Student: What chemical problem does a nanobody face in binding the sulfur carrier protein ThiS from Vibrio caribbeanicus?

The target sequence is: MTLEKHLSSRVSERVDNNTVNILLNGESRQVHQNSSLYTLVKQEKLIDRGVVIAINNQIIPHHQWEQKLMVEGDNISIFQAIAGG

The starting nanobody is: QVQLVESGGGLVRTGGSLRLSCAASGSISSVILTKWYRQAPGLQREWIATIIPGEPPWYASSVEGRFTGSRENEETVYLYLNNLEPEDTAVYYCEVVDILTRKSYWGQGTQVTVSS

Folding the sequences together gives this model.
Amino acid sequence: MTLEKHLSSRVSERVDNNTVNILLNGESRQVHQNSSLYTLVKQEKLIDRGVVIAINNQIIPHHQWEQKLMVEGDNISIFQAIAGG
Amino acid sequence: QVQLVESGGGLVRTGGSLRLSCAASGSISSVILTKWYRQAPGLQREWIATIIPGEPPWYASSVEGRFTGSRENEETVYLYLNNLEPEDTAVYYCEVVDILTRKSYWGQGTQVTVSS
Repeated sequence: MTLEKHLSSRVSERVDNNTVNILLNGESRQVHQNSSLYTLVKQEKLIDRGVVIAINNQIIPHHQWEQKLMVEGDNISIFQAIAGG
Repeated sequence: QVQLVESGGGLVRTGGSLRLSCAASGSISSVILTKWYRQAPGLQREWIATIIPGEPPWYASSVEGRFTGSRENEETVYLYLNNLEPEDTAVYYCEVVDILTRKSYWGQGTQVTVSS
């Protein structure tokens, strides 16, 4: 076993430096550094579901989602706007 | 504590119009969503509109083009019901969702009756 294979199996423990921690509807979540709100909406399968997103008690309009990057400590809330609950 | 009061319901003839209001009192954040629902006798409650700060409202297809929602201020939202038909007869409810706390508040409802 070469040193490179040994180091490669340990790299996975250090890769999380590329993530930031956010709150999503009150639960901790890790997202990739420099991820946009659009990426989050896509990952949560919420595209075209009539949702509203707020970061730190401020609603972020749909047209800004692709440009709005998530940062460490963001408090993100996703609300359904078209159905009860 | 927060109290929600719907008002503006009543009896109206087919083709008529009404303006419903949803007024919140008490401690509530400045950023809220207001959703409108209705419940006809014997049916499940139906979502009909959502009023969002900074974005156009969303409407159920059953009311789009006839109903219009608007925000008067941080405490009061209106729903304009136009070209009413007997099938619009229901108790209309508002739900206010506080974005900061994620808490929901409901009013007691206001009756709309559309006669032919």

Tutor: It has to cover hydrophobic side chains while satisfying the polar groups around them. The target presents Val52 and Phe79 on strands, with Ile59, Ala81 and Ile82 on loops, while its Asn57, helical His62 and exposed backbone offer hydrogen bonds. The binder meets these with all three CDR loops and framework residue Trp47. Numbering runs sequentially along each chain, with no antibody scheme. Nothing here is measured: structures and effects on binding are all model predictions.

Student: How does Leu33Phe in the binder look for binding?

Tutor: Promising: predicted binding improves, and this mutant becomes the baseline, the design that later mutations build on and are judged against. In CDR1, both leucine and phenylalanine lie against target Val52 and Phe79, but the broader ring plausibly covers them better. Binder Ile52 also gains contact with target Ile59, and binder Arg102 a hydrogen bond to target Ser77.

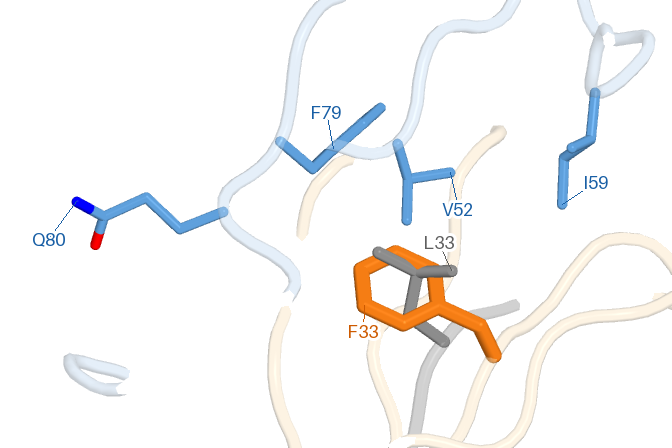
Leu33Phe is shown with the old side chain in gray, the new in orange, and target Val52, Ile59, Phe79 and Gln80 in blue. Dashes in these pictures mark polar contacts in a single prediction; the text follows the consensus of the predictions, so the two can differ.

Student: Does Leu100Phe leave affinity intact?

Tutor: Yes, predicted affinity is about the same, so the baseline stays. Either side chain at this CDR3 position rests on target Asn57, a polar neighbor that probably has little to offer a larger hydrophobic group.

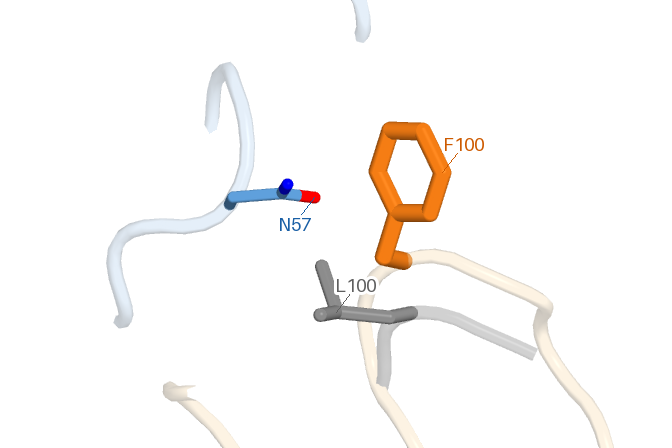
Leu100Phe is shown beside target Asn57.

Student: Could Gly54Tyr weaken the interaction?

Tutor: Unlikely; it should stay similar, and glycine is kept. This CDR2 glycine only grazes target Pro61 and His63, whereas tyrosine settles against Pro61. Aromatic rings often pair well with proline, but this added contact brings no evident benefit.

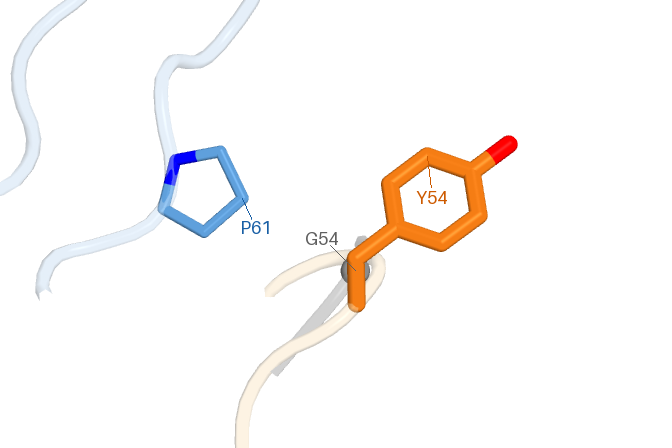
Gly54Tyr is shown beside target Pro61.

Student: What happens to binding when the binder carries Glu55Asn?

Tutor: It probably deteriorates, so glutamate stays. Both residues contact target Pro61 from CDR2, but glutamate hydrogen bonds to the side chain of target His62, and asparagine to its backbone. The longer, charged carboxylate may be the better partner for the histidine ring.

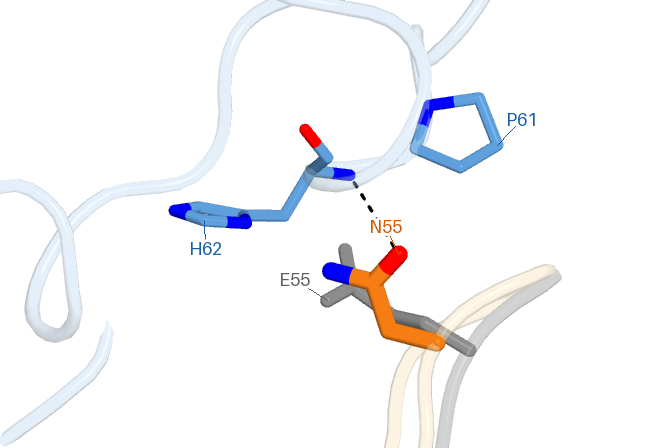
Glu55Asn is shown with target Pro61 and His62.

Student: How does Phe33Ser compare with the baseline?

Tutor: It probably underperforms by a wide margin and is dropped. Phenylalanine covers target Val52 and Phe79, which a small, polar serine presumably cannot do. The mutant has no reliable predicted placement on the target, so its contacts are unknown.

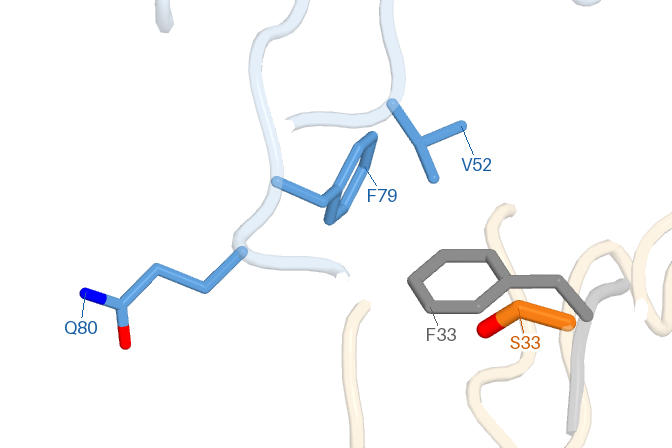
Phe33Ser is laid onto the earlier design's pose, with target Val52, Phe79 and Gln80.

Student: How does Arg102Gly look for binding?

Tutor: Unremarkable, with predicted binding unchanged and the baseline retained. This CDR3 arginine hydrogen bonds to target Ser77 and leans on Phe79, while glycine scarcely reaches Phe79. Those arginine contacts seem dispensable, perhaps because immobilizing a long, well-hydrated side chain costs about what they return.

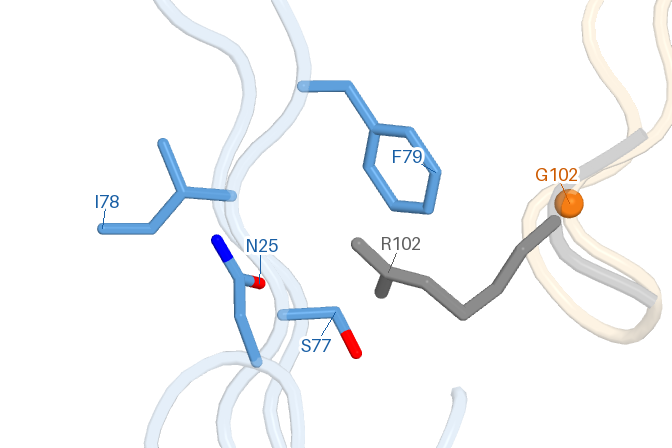
Arg102Gly is shown with target Asn25, Ser77, Ile78 and Phe79.

Student: Does Ile99Leu leave affinity intact?

Tutor: No, predicted affinity drops, so isoleucine stays. From CDR3 it fits against target Ala54, Ile59 and Phe79. Leucine is equally large but branches farther from the backbone, which may suit that surface less well. This is tentative, because the mutant's pose is too uncertain to assign contacts.

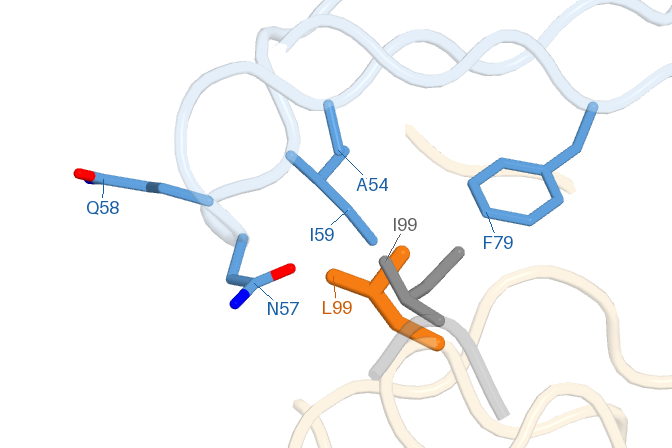
Ile99Leu is shown with target Ala54, Asn57, Gln58, Ile59 and Phe79.

Student: Could Ile52Leu weaken the interaction?

Tutor: Unlikely; it is expected to stay similar, and the baseline holds. In CDR2, isoleucine touches target Val52 and Ile59, while leucine keeps only the valine contact. This position apparently tolerates some change in hydrophobic shape.

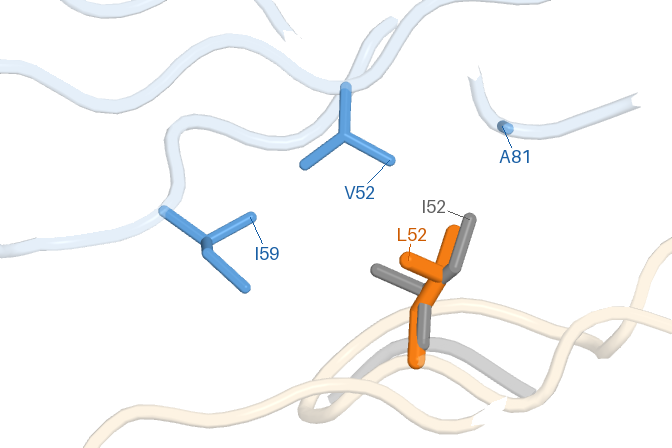
Ile52Leu is shown with target Val52, Ile59 and Ala81.

Student: What happens to binding with Ile52Val?

Tutor: It probably improves, and the mutation joins the baseline. Although a carbon shorter, the binder's valine still reaches both target Val52 and Ile59. It may make the same contacts with less crowding or less lost flexibility, though the contacts alone do not explain the gain.

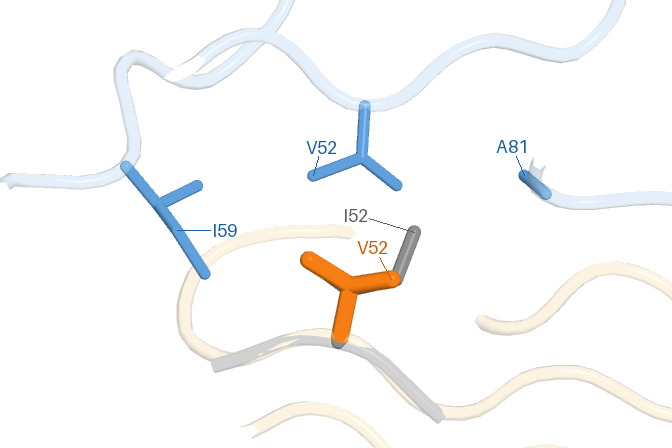
Ile52Val is shown with target Val52, Ile59 and Ala81.

Student: Evaluate Trp58Pro against the baseline.

Tutor: It probably underperforms and is set aside. The CDR2 tryptophan spans target Gly50, His62, Ala81 and Ile82, whereas proline reaches only Ile82. Losing the broad indole surface seems to outweigh a new contact between binder Val31 and target Asn57, and proline may also strain the backbone.

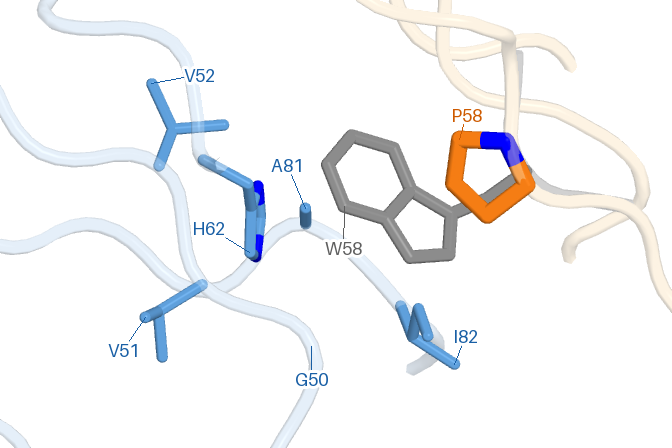
Trp58Pro is shown with target Gly50, Val51, Val52, His62, Ala81 and Ile82.

Student: How does Ile32Thr look for binding?

Tutor: Promising: modelled binding improves, making this the new baseline. Either CDR1 residue only brushes target Ile59, so direct contact does not account for it. Binder Ile99 gains contacts with target Ala54 and Gln58, which suggests an indirect effect on how the loops sit.

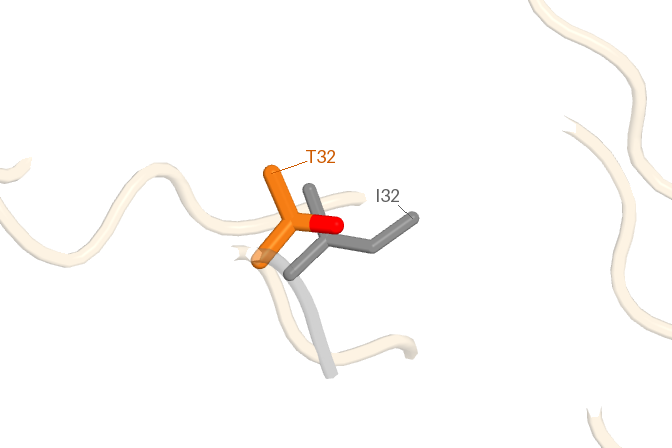
Ile32Thr is shown with no target residue close enough to draw.

Student: Does Thr50Met leave affinity intact?

Tutor: No, computed affinity falls, and threonine is kept. This CDR2 threonine touches target Ala81 and hydrogen bonds to its backbone. Methionine contacts target Gly50, Ala81 and Ile82, but lacks that bond, and the pose shifts. Binder Trp47 loses its own bond to the Ala81 backbone and its contact with target Ala83, while binder Lys35 switches its backbone partner from target Gln80 to Ala81. Binder Phe33 and Ile99 newly reach target Ala81 and Val52, respectively, yet the added bulk seems to disrupt more than it supplies.

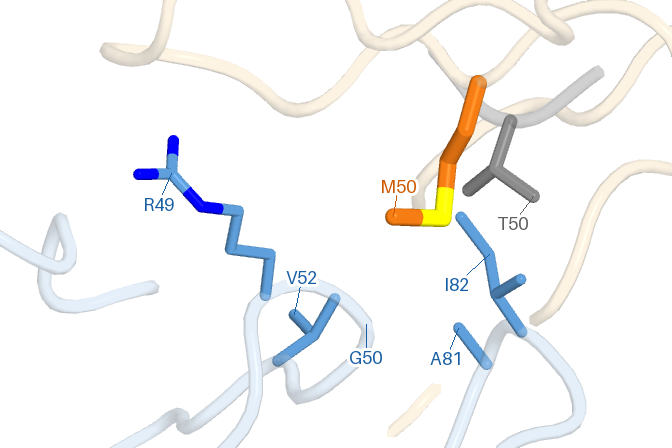
Thr50Met is shown with target Arg49, Gly50, Val52, Ala81 and Ile82.

Student: Could Ser30Arg weaken the interaction?

Tutor: Yes, it likely does, so serine stays. The CDR1 serine lightly touches target Asn57, while arginine finds no lasting partner on the target. Binder Glu55 also loses a hydrogen bond to the backbone of target His62. The cost may be indirect, but the contacts do not show how it arises.

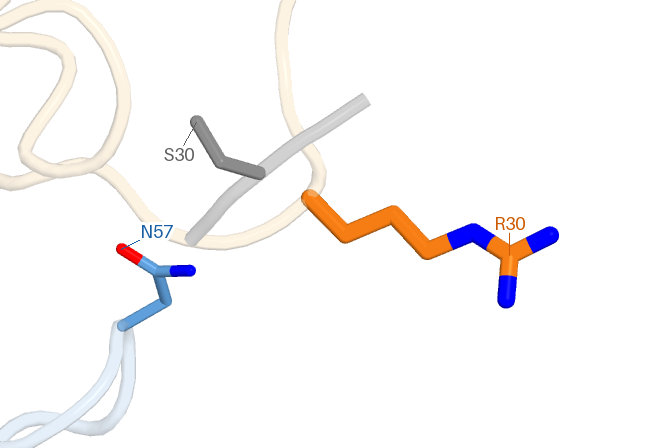
Ser30Arg is shown near target Asn57.

Student: What happens to binding when the binder carries Phe33Leu?

Tutor: It probably deteriorates, and phenylalanine remains. The ring now contacts target Val52, Ile59 and Phe79, and leucine misses Ile59. Together with the serine mutant, this reversal suggests that the patch rewards broad hydrophobic coverage.

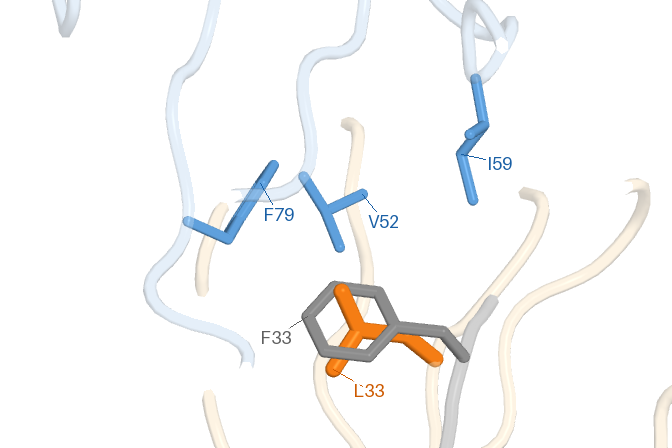
Phe33Leu is shown with target Val52, Ile59 and Phe79.

Student: Evaluate Ile99Val against the baseline.

Tutor: It probably outperforms the baseline, and takes its place. Valine keeps the contacts with target Ala54, Asn57, Ile59 and Phe79, giving up only Gln58, while binder Leu100 gains target Asn56. Unlike leucine, valine and isoleucine both branch at the beta carbon. That shape may suit this spot, with the smaller version letting CDR3 settle more comfortably.

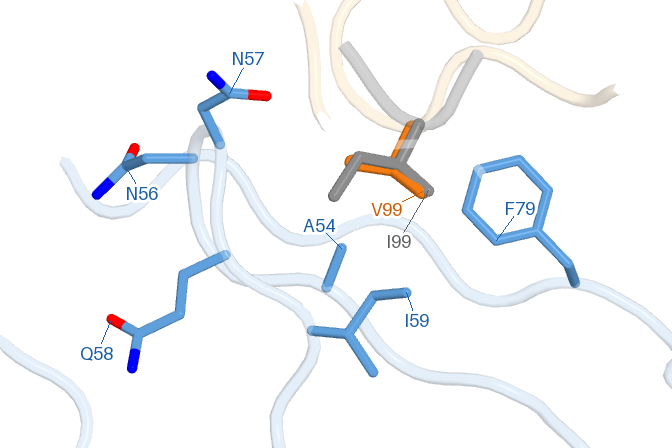
Ile99Val is shown with target Ala54, Asn56, Asn57, Gln58, Ile59 and Phe79.

Student: How does Thr50Tyr look for binding?

Tutor: Very poor: predicted binding deteriorates sharply, so threonine stays. Tyrosine keeps both the contact and the backbone hydrogen bond with target Ala81, and adds target Gly50 and Val52. Binder Leu100 picks up target Asn57, but the backbone of binder Val31 loses its bond to that residue. Binder Trp47 also parts from target Ala83, and binder Val52 from target Ile59. As with methionine, the likely trouble is bulk that unsettles other contacts.

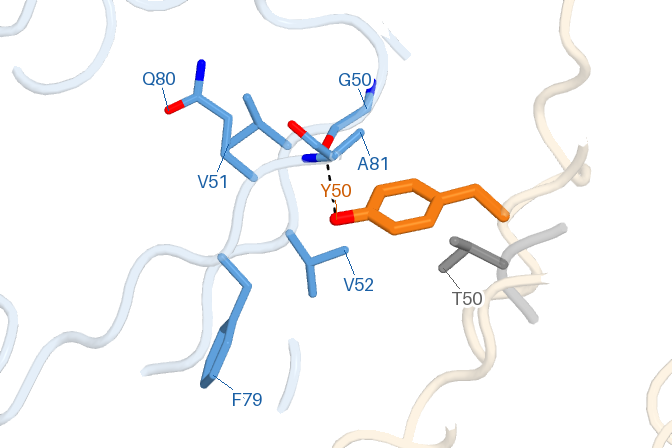
Thr50Tyr is shown with target Gly50, Val51, Val52, Phe79, Gln80 and Ala81.

Student: Does Asp98Tyr leave affinity intact?

Tutor: Yes, affinity is expected to stay level, and the baseline is unchanged. The CDR3 aspartate only skims target Phe79, and tyrosine makes no consistent contact, so neither seems to contribute much directly. Nearby, binder Leu100 trades target Asn56 for Asn57, which binder Val99 stops touching.

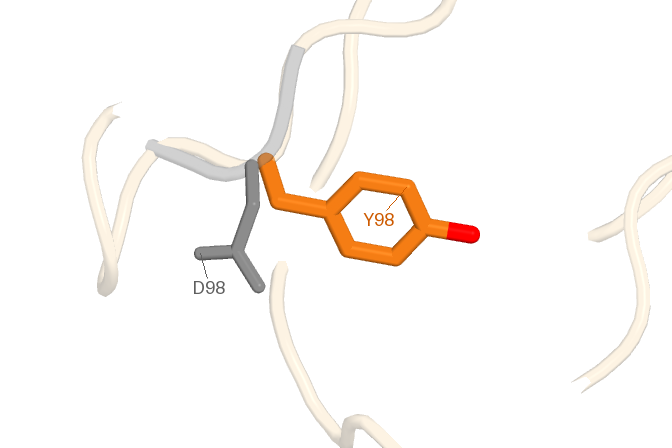
Asp98Tyr is shown with no target residue close enough to draw.

Student: Could Arg102Pro weaken the interaction?

Tutor: Yes, it likely weakens it greatly, and arginine is kept. Proline still touches target Phe79 but loses arginine's contacts with Asn25 and Ser77, including the hydrogen bond. Target Asn57 loses its bond to the binder's Val31 backbone and its contact with binder Val99. Binder Val31 gains target Gln58, and binder Leu100 moves from target Asn56 to Asn57. Since glycine is tolerated here in an earlier baseline, proline's constrained backbone is a likelier cause than the missing arginine.

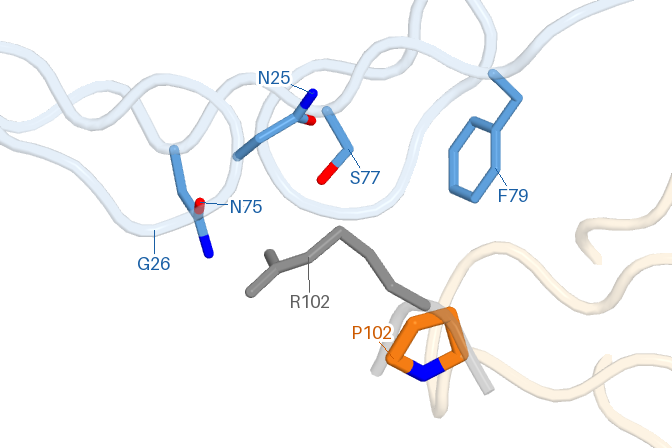
Arg102Pro is shown with target Asn25, Gly26, Asn75, Ser77 and Phe79.

Student: Which design comes out best overall?

Tutor: The one carrying Ile32Thr, Leu33Phe, Ile52Val and Ile99Val. It is predicted to bind far better than the starting nanobody, and its interface is modelled with confidence.

Its sequence is: QVQLVESGGGLVRTGGSLRLSCAASGSISSVTFTKWYRQAPGLQREWIATIVPGEPPWYASSVEGRFTGSRENEETVYLYLNNLEPEDTAVYYCEVVDVLTRKSYWGQGTQVTVSS

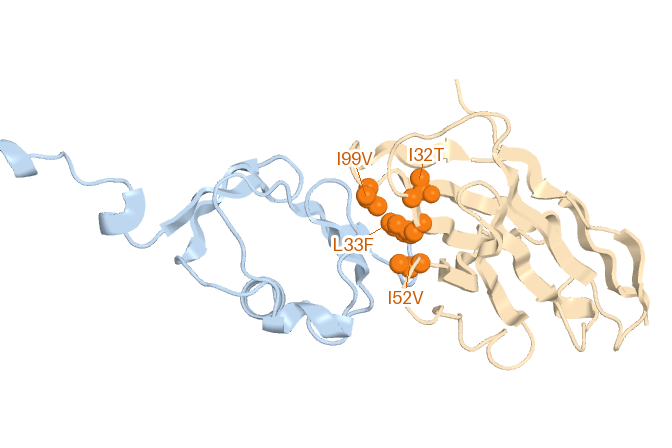
The final complex shows the target in pale blue and the binder in pale orange, with side chains that differ from the start as orange spheres.

Student: So what does this target want from a binder?

Tutor: The predictions favor closely fitted hydrophobic cover for target Val52, Ile59 and Phe79: an aromatic ring at binder position 33, with compact valines at 52 and 99. Around that core, they favor the binder's broad Trp58, its Glu55 facing target His62, and its small Thr50, which joins Trp47 in hydrogen bonding to the backbone of target Ala81. Threonine is also preferred to isoleucine at binder position 32, apparently for indirect reasons.

In the binder, they argue against bulk at 50, leucine or serine at 33, leucine at 99, asparagine at 55, arginine at 30, and proline at 58 or 102. Aromatic rings added at 54, 98 or 100 bring no predicted gain, so extra size appears to pay only where the target offers a matching hydrophobic surface and room to reach it.